The target is small ribosomal subunit protein uS8: MVNDPIGDMLAQIKNAYMAGKPVVAIPHSKMKEAVVRILAEEGYLASVAVKGEQVRKRLELTLRYEGSASALTDLKRKSKPGLRVYVGMSAIPSVVGGMGVAILSTPQGIMTGKQAKSRHIGGELLCEVW

The starting binder was an 80-residue minibinder: DKEEKRILKEFNKKNNKLERKYRKLALKAKKEGDEEKLEKVLAEYREEVLKLGEKYGDAFLFTPEAFAEDEKERFLEEIQ

Computed backbone of the complex, before any changes:
């Protein structure tokens, strides 16, 4: 049995947007938190709050809508269990012609593709969001 | 940057082969309920990932120990 916690979280966010929900709760992890904070900084979520303690610790994500339009159009899981994808700085993709965001896990932390390029580092390409 | 691309292609191939090998071993130990064997498999996986980080470190990793620990932690979450 092989889990993909990041992939599951991304699917939950997409499904929540498709259902028009105002908030979604995800079980907490450091990696999940780092990813969703980038999503919020890039405008794909309205806010991120950490709630609860220990085993009940969770991320409460407030979805962002502009009128009836979701802030998130789509997302694509890239590196996943069983098929890891590491890219160098020069191979970091431009998502939807620069209108979207690539999220990488690097030795210096989880960051956007633009941030990784500015630091001249590569890493594991987690997902693309637009 | 053809040299970087070649090195990362080699790394991706070796890393995925290593992960697939240890995933099979870890899932087998978990299915058998053998916690001691699972811990040994995780420790061996971490050591092999550390070797990859040391060999390929300058290409994209500066801290082989951090890479190995991060990969082991995520591997564990994925086989839960």
């Amino acid at each position: 049995m092989v889990n993909d916690p990041i992939g599951d979280m991304l699917a939950q966010i997409k499904n929540a947007y498709m259902a028009g929900k105002p908030v979604v709760a995800i079980p907490h992890s450091k990696m999940k938190e780092a990813v969703v904070r980038i999503l919020a900084e890039e405008g794909y979520l309205a806010s991120v709050a950490v709630k609860g303690e220990q085993v009940r610790k969770r991320l409460e994500l407030t979805l962002r809508y502009e009128g009836s339009a979701s802030a998130l159009t789509d997302l694509k899981r890239k590196s996943k269990p069983g098929l890891r994808v590491y890219v160098g700085m020069s191979a970091i993709p431009s998502v939807v012609g620069g209108m979207g965001v690539a999220i990488l896990s690097t030795p210096q932390g989880i960051m956007t593709g633009k941030q990784a390029k500015s630091r001249h580092i590569g890493g594991e390409l987690l997902c693309e969001v637009w | 940057d053809k040299e970087e691309k070649r090195i990362l292609k080699e790394f991706n191939k070796k890393n995925n082969k290593l992960e697939r090998k240890y995933r099979k071993l870890a899932l087998k130990a978990k299915k058998e309920g053998d916690e001691e064997k699972l811990e040994k498999v995780l420790a061996e996986y971490r050591e092999e990932v550390l070797k990859l980080g040391e060999k390929y470190g300058d290409a994209f990793l500066f801290t082989p120990e951090a890479f190995a620990e991060d990969e082991k932690e995520r591997f564990l979450e994925e086989i839960q």

The site centred on the target's stretch from P81 to A91, flanked by its N-terminus, M31, P107 and H120 to E124. Binder helix 1 lay along the central stretch, with further contacts from helices 2 and 3. All structures and binding effects described here were computed, and none was measured. Each mutant was built on, and compared with, the current lead, initially the starting binder.

Once K72->E + E78->T was introduced, the predicted interaction persisted about unaltered. Position 72 had no steady target contact either way. In helix 3, T78 still touched target P81 but gave up the glutamate's salt bridge to R84 and backbone hydrogen bond to N3. Binder E71 now paired with target R84, which may have compensated. Neither change was kept.

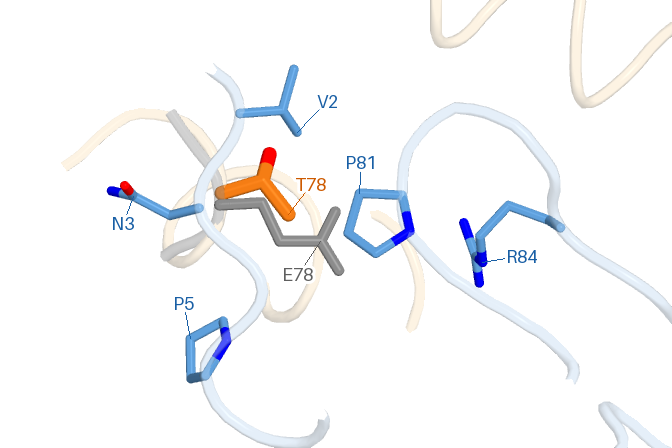
E78->T near target N3, P81 and R84, with the old side chain gray, the new one orange and target residues blue. Throughout, dashed lines are the polar contacts of just the one model drawn; only those that persist from model to model count as bonds in the text.

Introduced into the binder, L27->Q + L61->S gave a predicted affinity that was essentially conserved. Both leucines had only grazed the target. Q27, in helix 1, hydrogen-bonded to the backbone of target M1, while S61, in a loop, did so to target H120 and rested against I121. Such peripheral bonds may merely replace bonds to water. The current lead stayed.

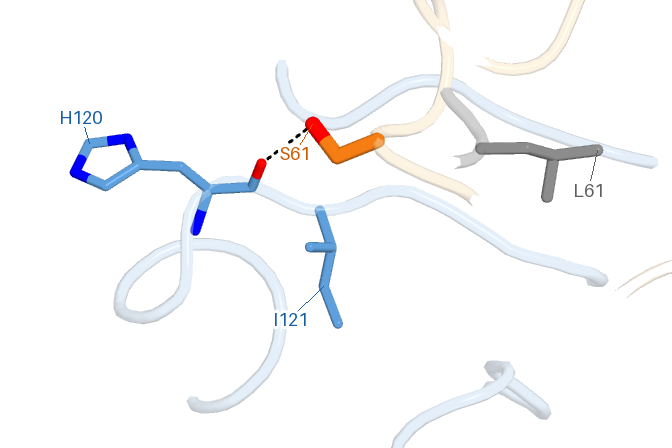
L61->S beside target H120 and I121.

The model's call for E19->R was that binding went down. E19, in helix 1, had formed a salt bridge with target R84, and the mutant could not be placed reliably. Putting a positive charge opposite that arginine probably turned attraction into repulsion.

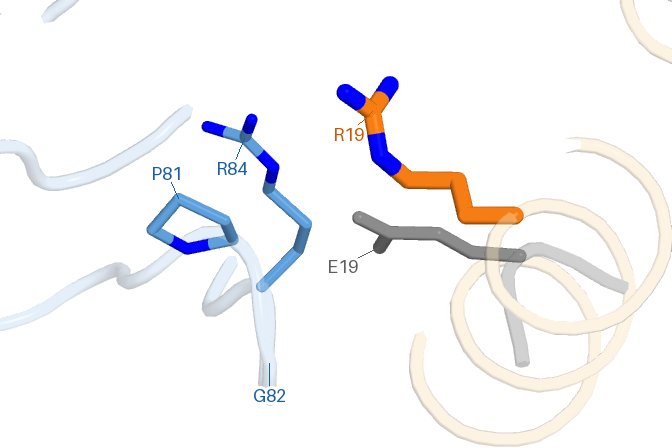
E19->R near target P81, G82 and R84.

After N16->Y + E78->Q, the binder was predicted to bind more loosely, and its position became uncertain. N16, in helix 1, had lain against target L83 and R84, hydrogen-bonding to the latter's backbone. A bulky tyrosine may not fit there, and glutamine lacks the charge for E78's salt bridge, but the two effects could not be separated.

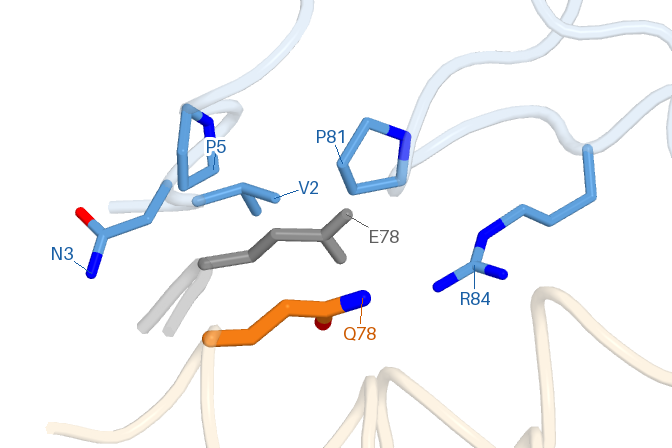
E78->Q near target N3, P81 and R84.

Once F60->Y was introduced, the modelled interaction weakened. F60, in helix 2, had rested on target Y86, and no dependable pose emerged with tyrosine. The only addition was a hydroxyl, suggesting that this spot lacked room or a partner for it.

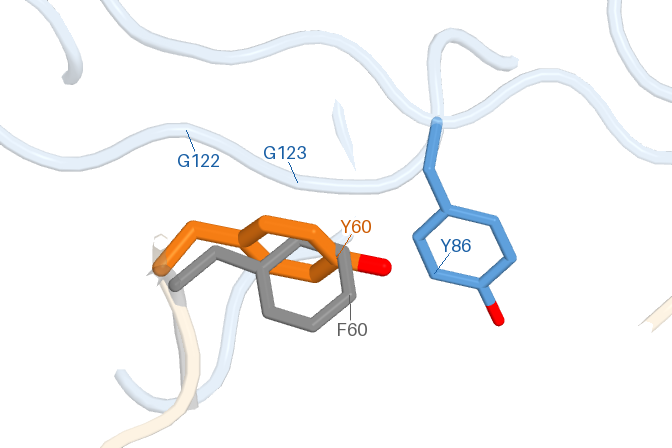
F60->Y near target Y86, G122 and G123.

L61->G + E78->S gave a predicted affinity that was improved, and the mutant became the current lead. G61 only brushed target H120 and I121, and S78 kept the P81 contact while losing the salt bridge. The gains lay elsewhere: binder A66 settled on target P107, and binder E71 paired with R84 and leaned on Y86. The smaller residues may have let helix 3 seat better, though neither was tested alone.

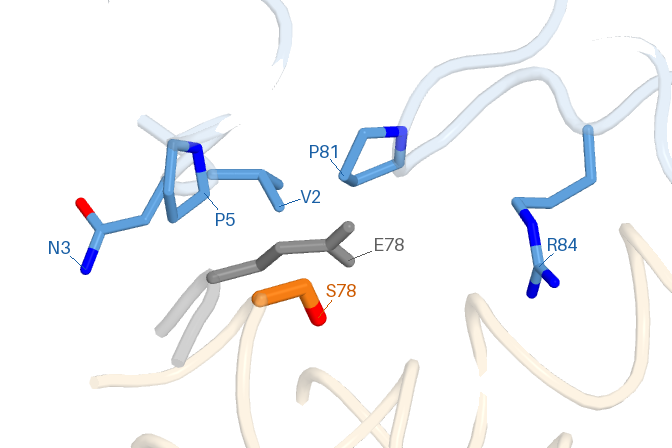
E78->S near target N3, P81 and R84.

For A66->V, the prediction was that binding went down. Valine touched target P107 as alanine had, and binder F62 even gained contacts with target Y86 and G123, so the contacts did not explain the loss. Valine's poorer fit to helices is one possibility.

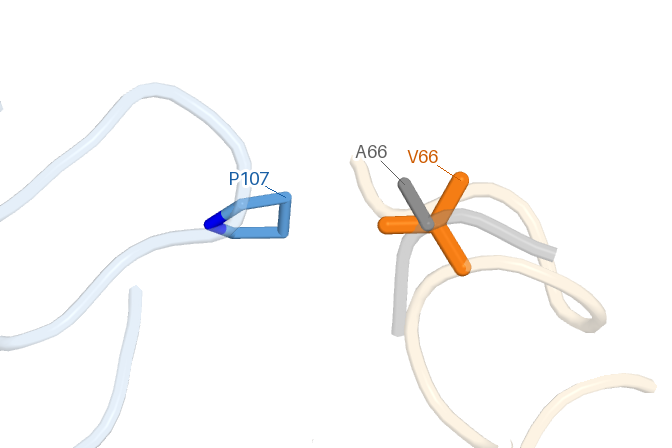
A66->V beside target P107.

After R23->M + G61->I, the binder was expected to bind more loosely. M23, in helix 1, preserved the contact with target V2, and I61 met target I121. Binder E19 and R20 gained hydrogen bonds to the backbone of target G82, but A66 left target P107. The bulkier loop may have displaced helix 3, although the lost arginine could also have mattered.

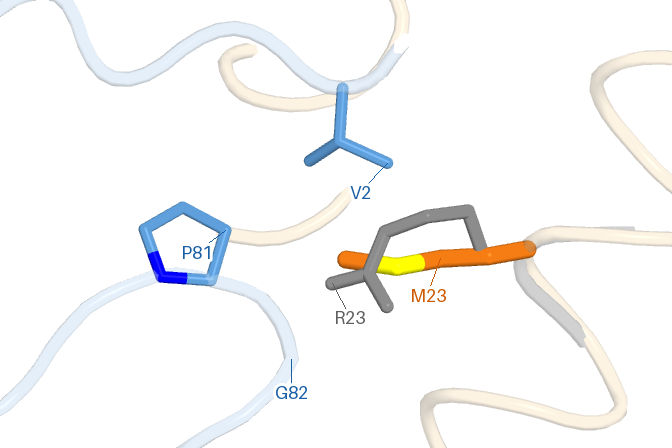
R23->M near target V2, P81 and G82.

Once L8->F was introduced, the predicted interaction strengthened, and the change was carried forward. In helix 1, leucine had covered target V87 and G88, whereas phenylalanine lay over G88 and reached A91. Binder F62 also met target Y86. Glycine leaves the backbone exposed, which plausibly suited a broad, flat ring.

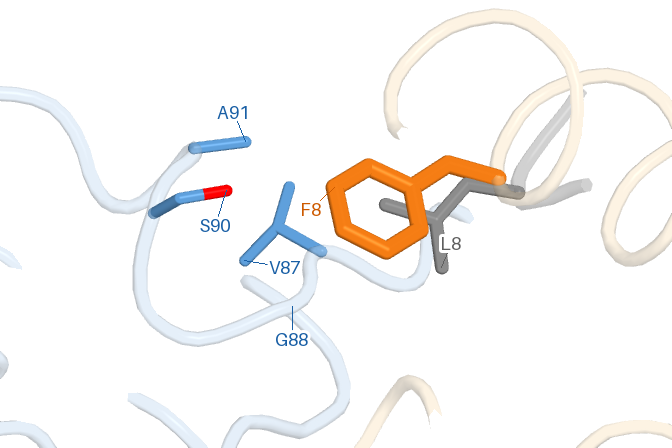
L8->F near target V87, G88 and A91.

Added to that lead, L27->F left the computed affinity roughly conserved and was set aside. The ring reached target V2, where leucine had made no steady contact. Meanwhile binder F62 slipped off target Y86 and binder R74 lost a hydrogen bond to target S105, perhaps cancelling the gain.

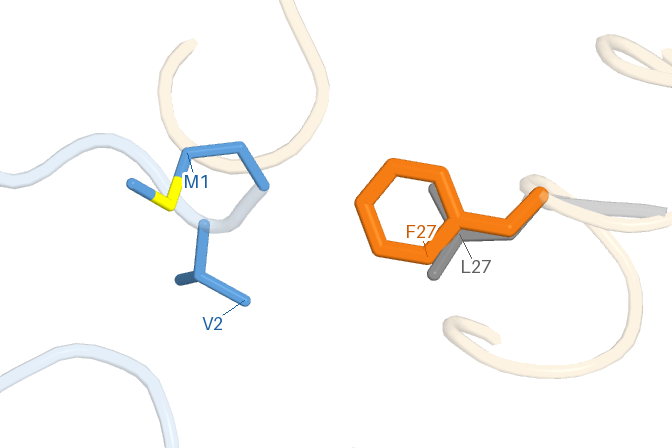
L27->F beside target M1 and V2.

The call for R74->N was that predicted binding went down. From helix 3, arginine had touched target M31, hydrogen-bonded to S105 and formed a salt bridge with E124. Asparagine managed only a hydrogen bond to E124, and binder E71 lost its pairing with target R84. Length and positive charge seemed useful here, despite the like charge of R84 nearby.

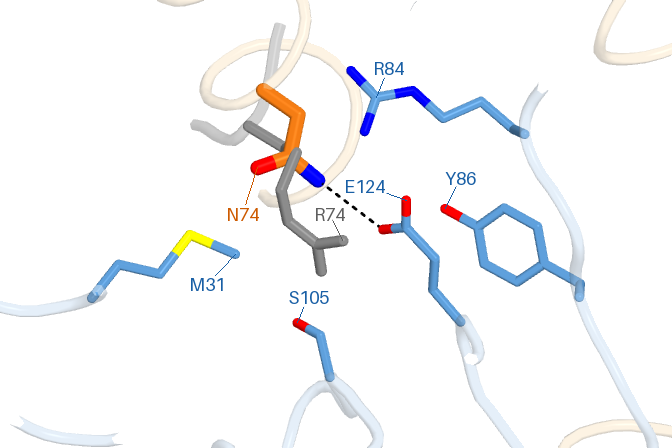
R74->N near target M31, R84, S105 and E124.

After N12->K + F67->I, the binder was predicted to bind far more loosely, with no trustworthy pose. N12, in helix 1, had touched target V85 and Y86 and hydrogen-bonded to the Y86 backbone, while F67, in helix 3, had lain against the same tyrosine. Disturbing both sides of that residue was probably costly, though each change's share was unknown.

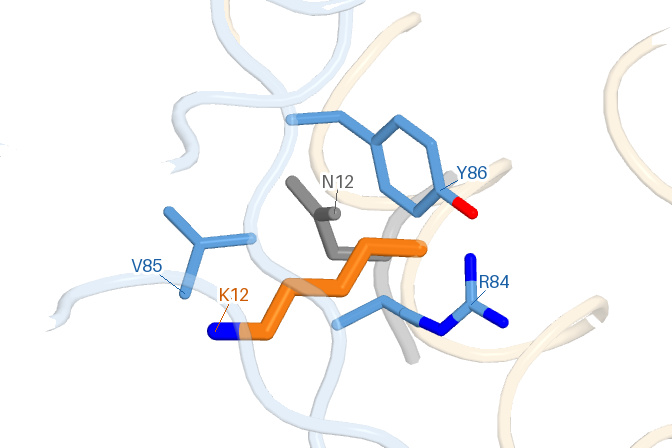
N12->K near target R84, V85 and Y86.

Once N16->Q + R74->N was introduced, the modelled interaction weakened sharply. Q16 retained the backbone hydrogen bond to target R84 and the contact with L83, but no longer nestled against R84. N74 touched that arginine and lost target M31, S105 and E124. Since R74->N alone had cost less, the longer amide at 16 probably added to the damage.

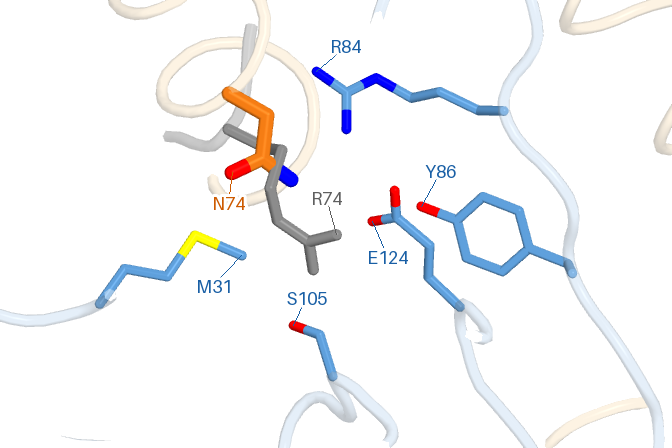
R74->N, in the double mutant, near target M31, R84 and E124.

Introduced into the loop, F62->P gave a predicted affinity that was compromised. Phenylalanine had spanned target Y86, P107, G122 and G123, and proline held only P107. Binder R74 also lost its bond to target S105. Besides covering less surface, proline restricts the backbone and may have distorted the loop.

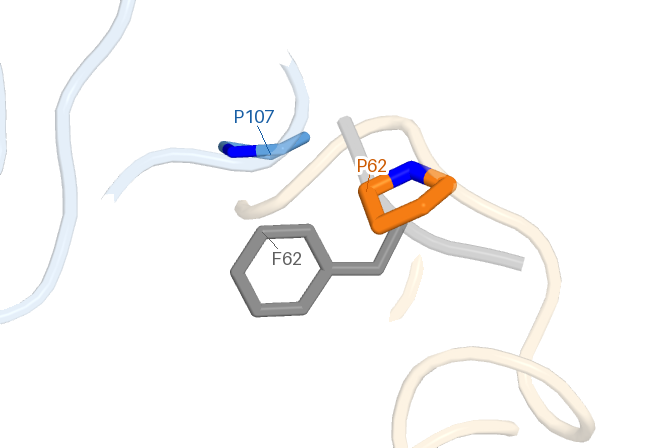
F62->P beside target P107.

For F60->L + G61->N, the model's call was that binding went up, making this the current lead. L60 kept target Y86 but gave up V87, G88 and a backbone hydrogen bond to G122, while N61 settled against I121. Binder E4 and R20 gained hydrogen bonds to the backbones of target M89 and G82, respectively. A shift in seating may thus have outweighed the local losses, but neither change could be credited alone.

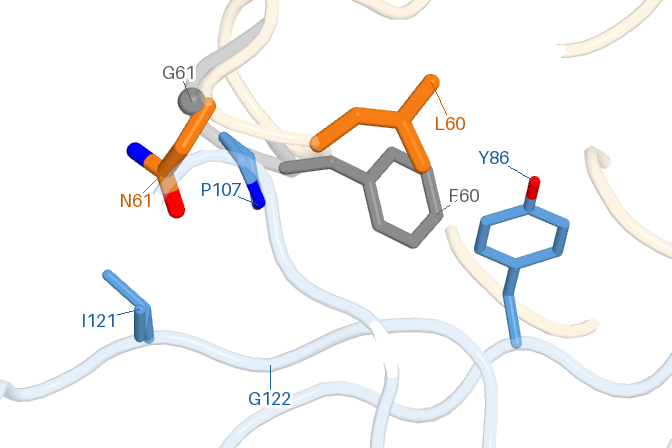
F60->L + G61->N near target Y86, P107, I121 and G122.

After L27->F + F62->I, the binder was expected to bind tighter, and both changes were kept. F27 covered target M1 and V2, where leucine had only skimmed M1. I62 held target P107, as F62 had in the current lead, and binder D1 gained a hydrogen bond to target S90, while R20 lost its bond to G82. L27->F alone had been neutral earlier, so the gain may have depended on I62 or the remodelled loop.

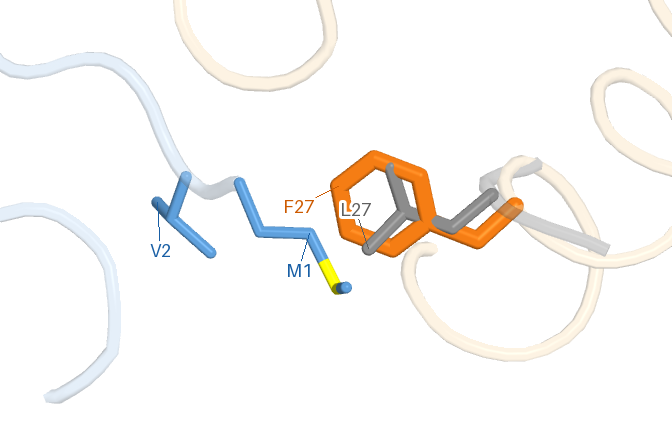
L27->F, in the double mutant, beside target M1 and V2.

Once F8->K + E19->L was introduced, the predicted interaction weakened greatly and the pose became unreliable. F8 had been covering target Y86, V87 and G88, and E19 pairing with R84. The mutant put a charge on a largely nonpolar patch and removed one from a salt bridge, and either could have hurt.

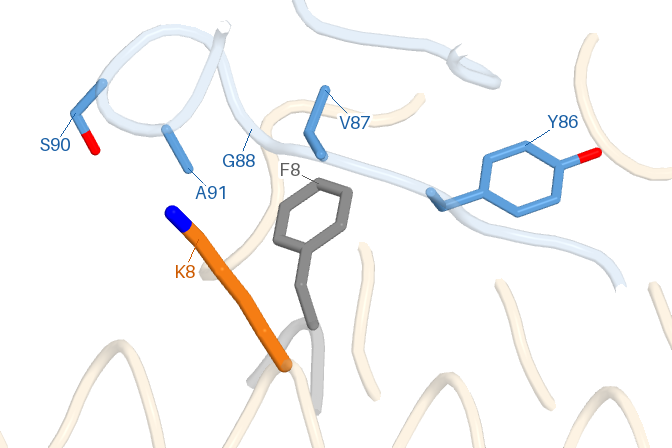
F8->K near target Y86, V87 and G88.

F11->D + N61->Q gave a computed affinity that was severely compromised, again without a credible pose. F11, in helix 1, had lain against target Y86, and N61 against I121. Burying aspartate in place of an aromatic ring seemed the likelier problem, but the longer glutamine could not be excused.

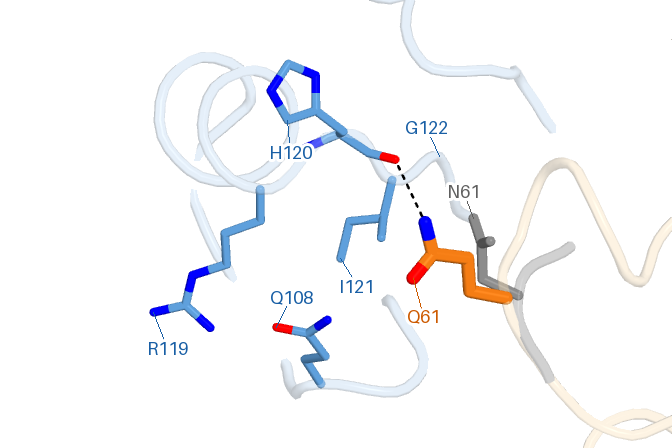
N61->Q near target H120, I121 and G122.

The prediction for E4->H + K5->F was that binding went down. Near the start of helix 1, E4 had touched target G88 and hydrogen-bonded to the backbone of M89 and to S90. Histidine kept none of this, and binder D1 also lost target S90. Position 5 made no steady contact either way, so the missing carboxylate was the more plausible cause.

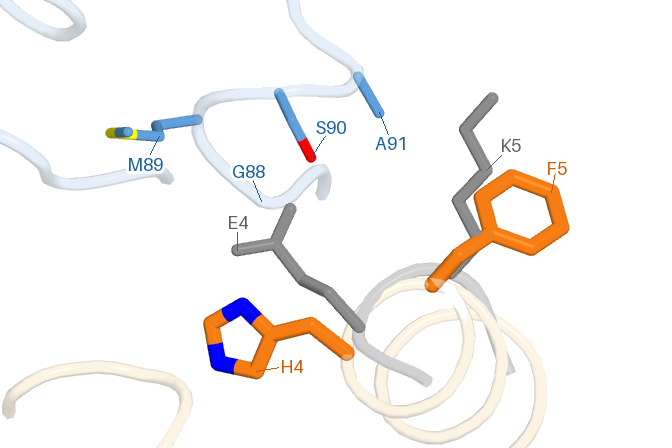
E4->H + K5->F near target G88, M89 and S90.

The best design overall carried L8->F + L27->F + F60->L + L61->N + F62->I + E78->S. It had a confidently modelled interface and was predicted to bind far better than the start: DKEEKRIFKEFNKKNNKLERKYRKLAFKAKKEGDEEKLEKVLAEYREEVLKLGEKYGDALNITPEAFAEDEKERFLESIQ

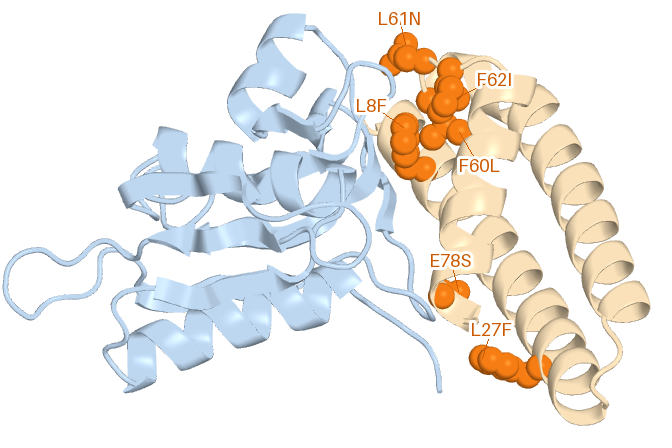
The final complex, with the target pale blue, the binder pale orange and side chains that differ from the start as orange spheres.

The predictions favor a binder that surrounds target Y86 and the neighbouring V87 and G88 with nonpolar side chains: phenylalanine at 8 and 11, and leucine at 60. They favor short amides at 12 and 16, bonded to the backbone of target Y86 and R84. Charges should be complementary, with glutamates at 19 and 71 facing target R84, arginine at 74 facing E124, and glutamate at 4 reaching M89 and S90. At the edges, the best design placed F27 on target M1 and V2, N61 on I121, I62 on P107 and a small serine at 78 on P81, although these helped only in combinations.

The predictions argue against a positive charge at 19, tyrosine at 60, proline at 62, valine at 66 and a short neutral residue at 74. Less certainly, because other changes came along, they discourage charges at 8, 11 and 12 and larger residues at 16. Extra contacts did not by themselves signal better predicted binding, so each change is best judged across the whole interface.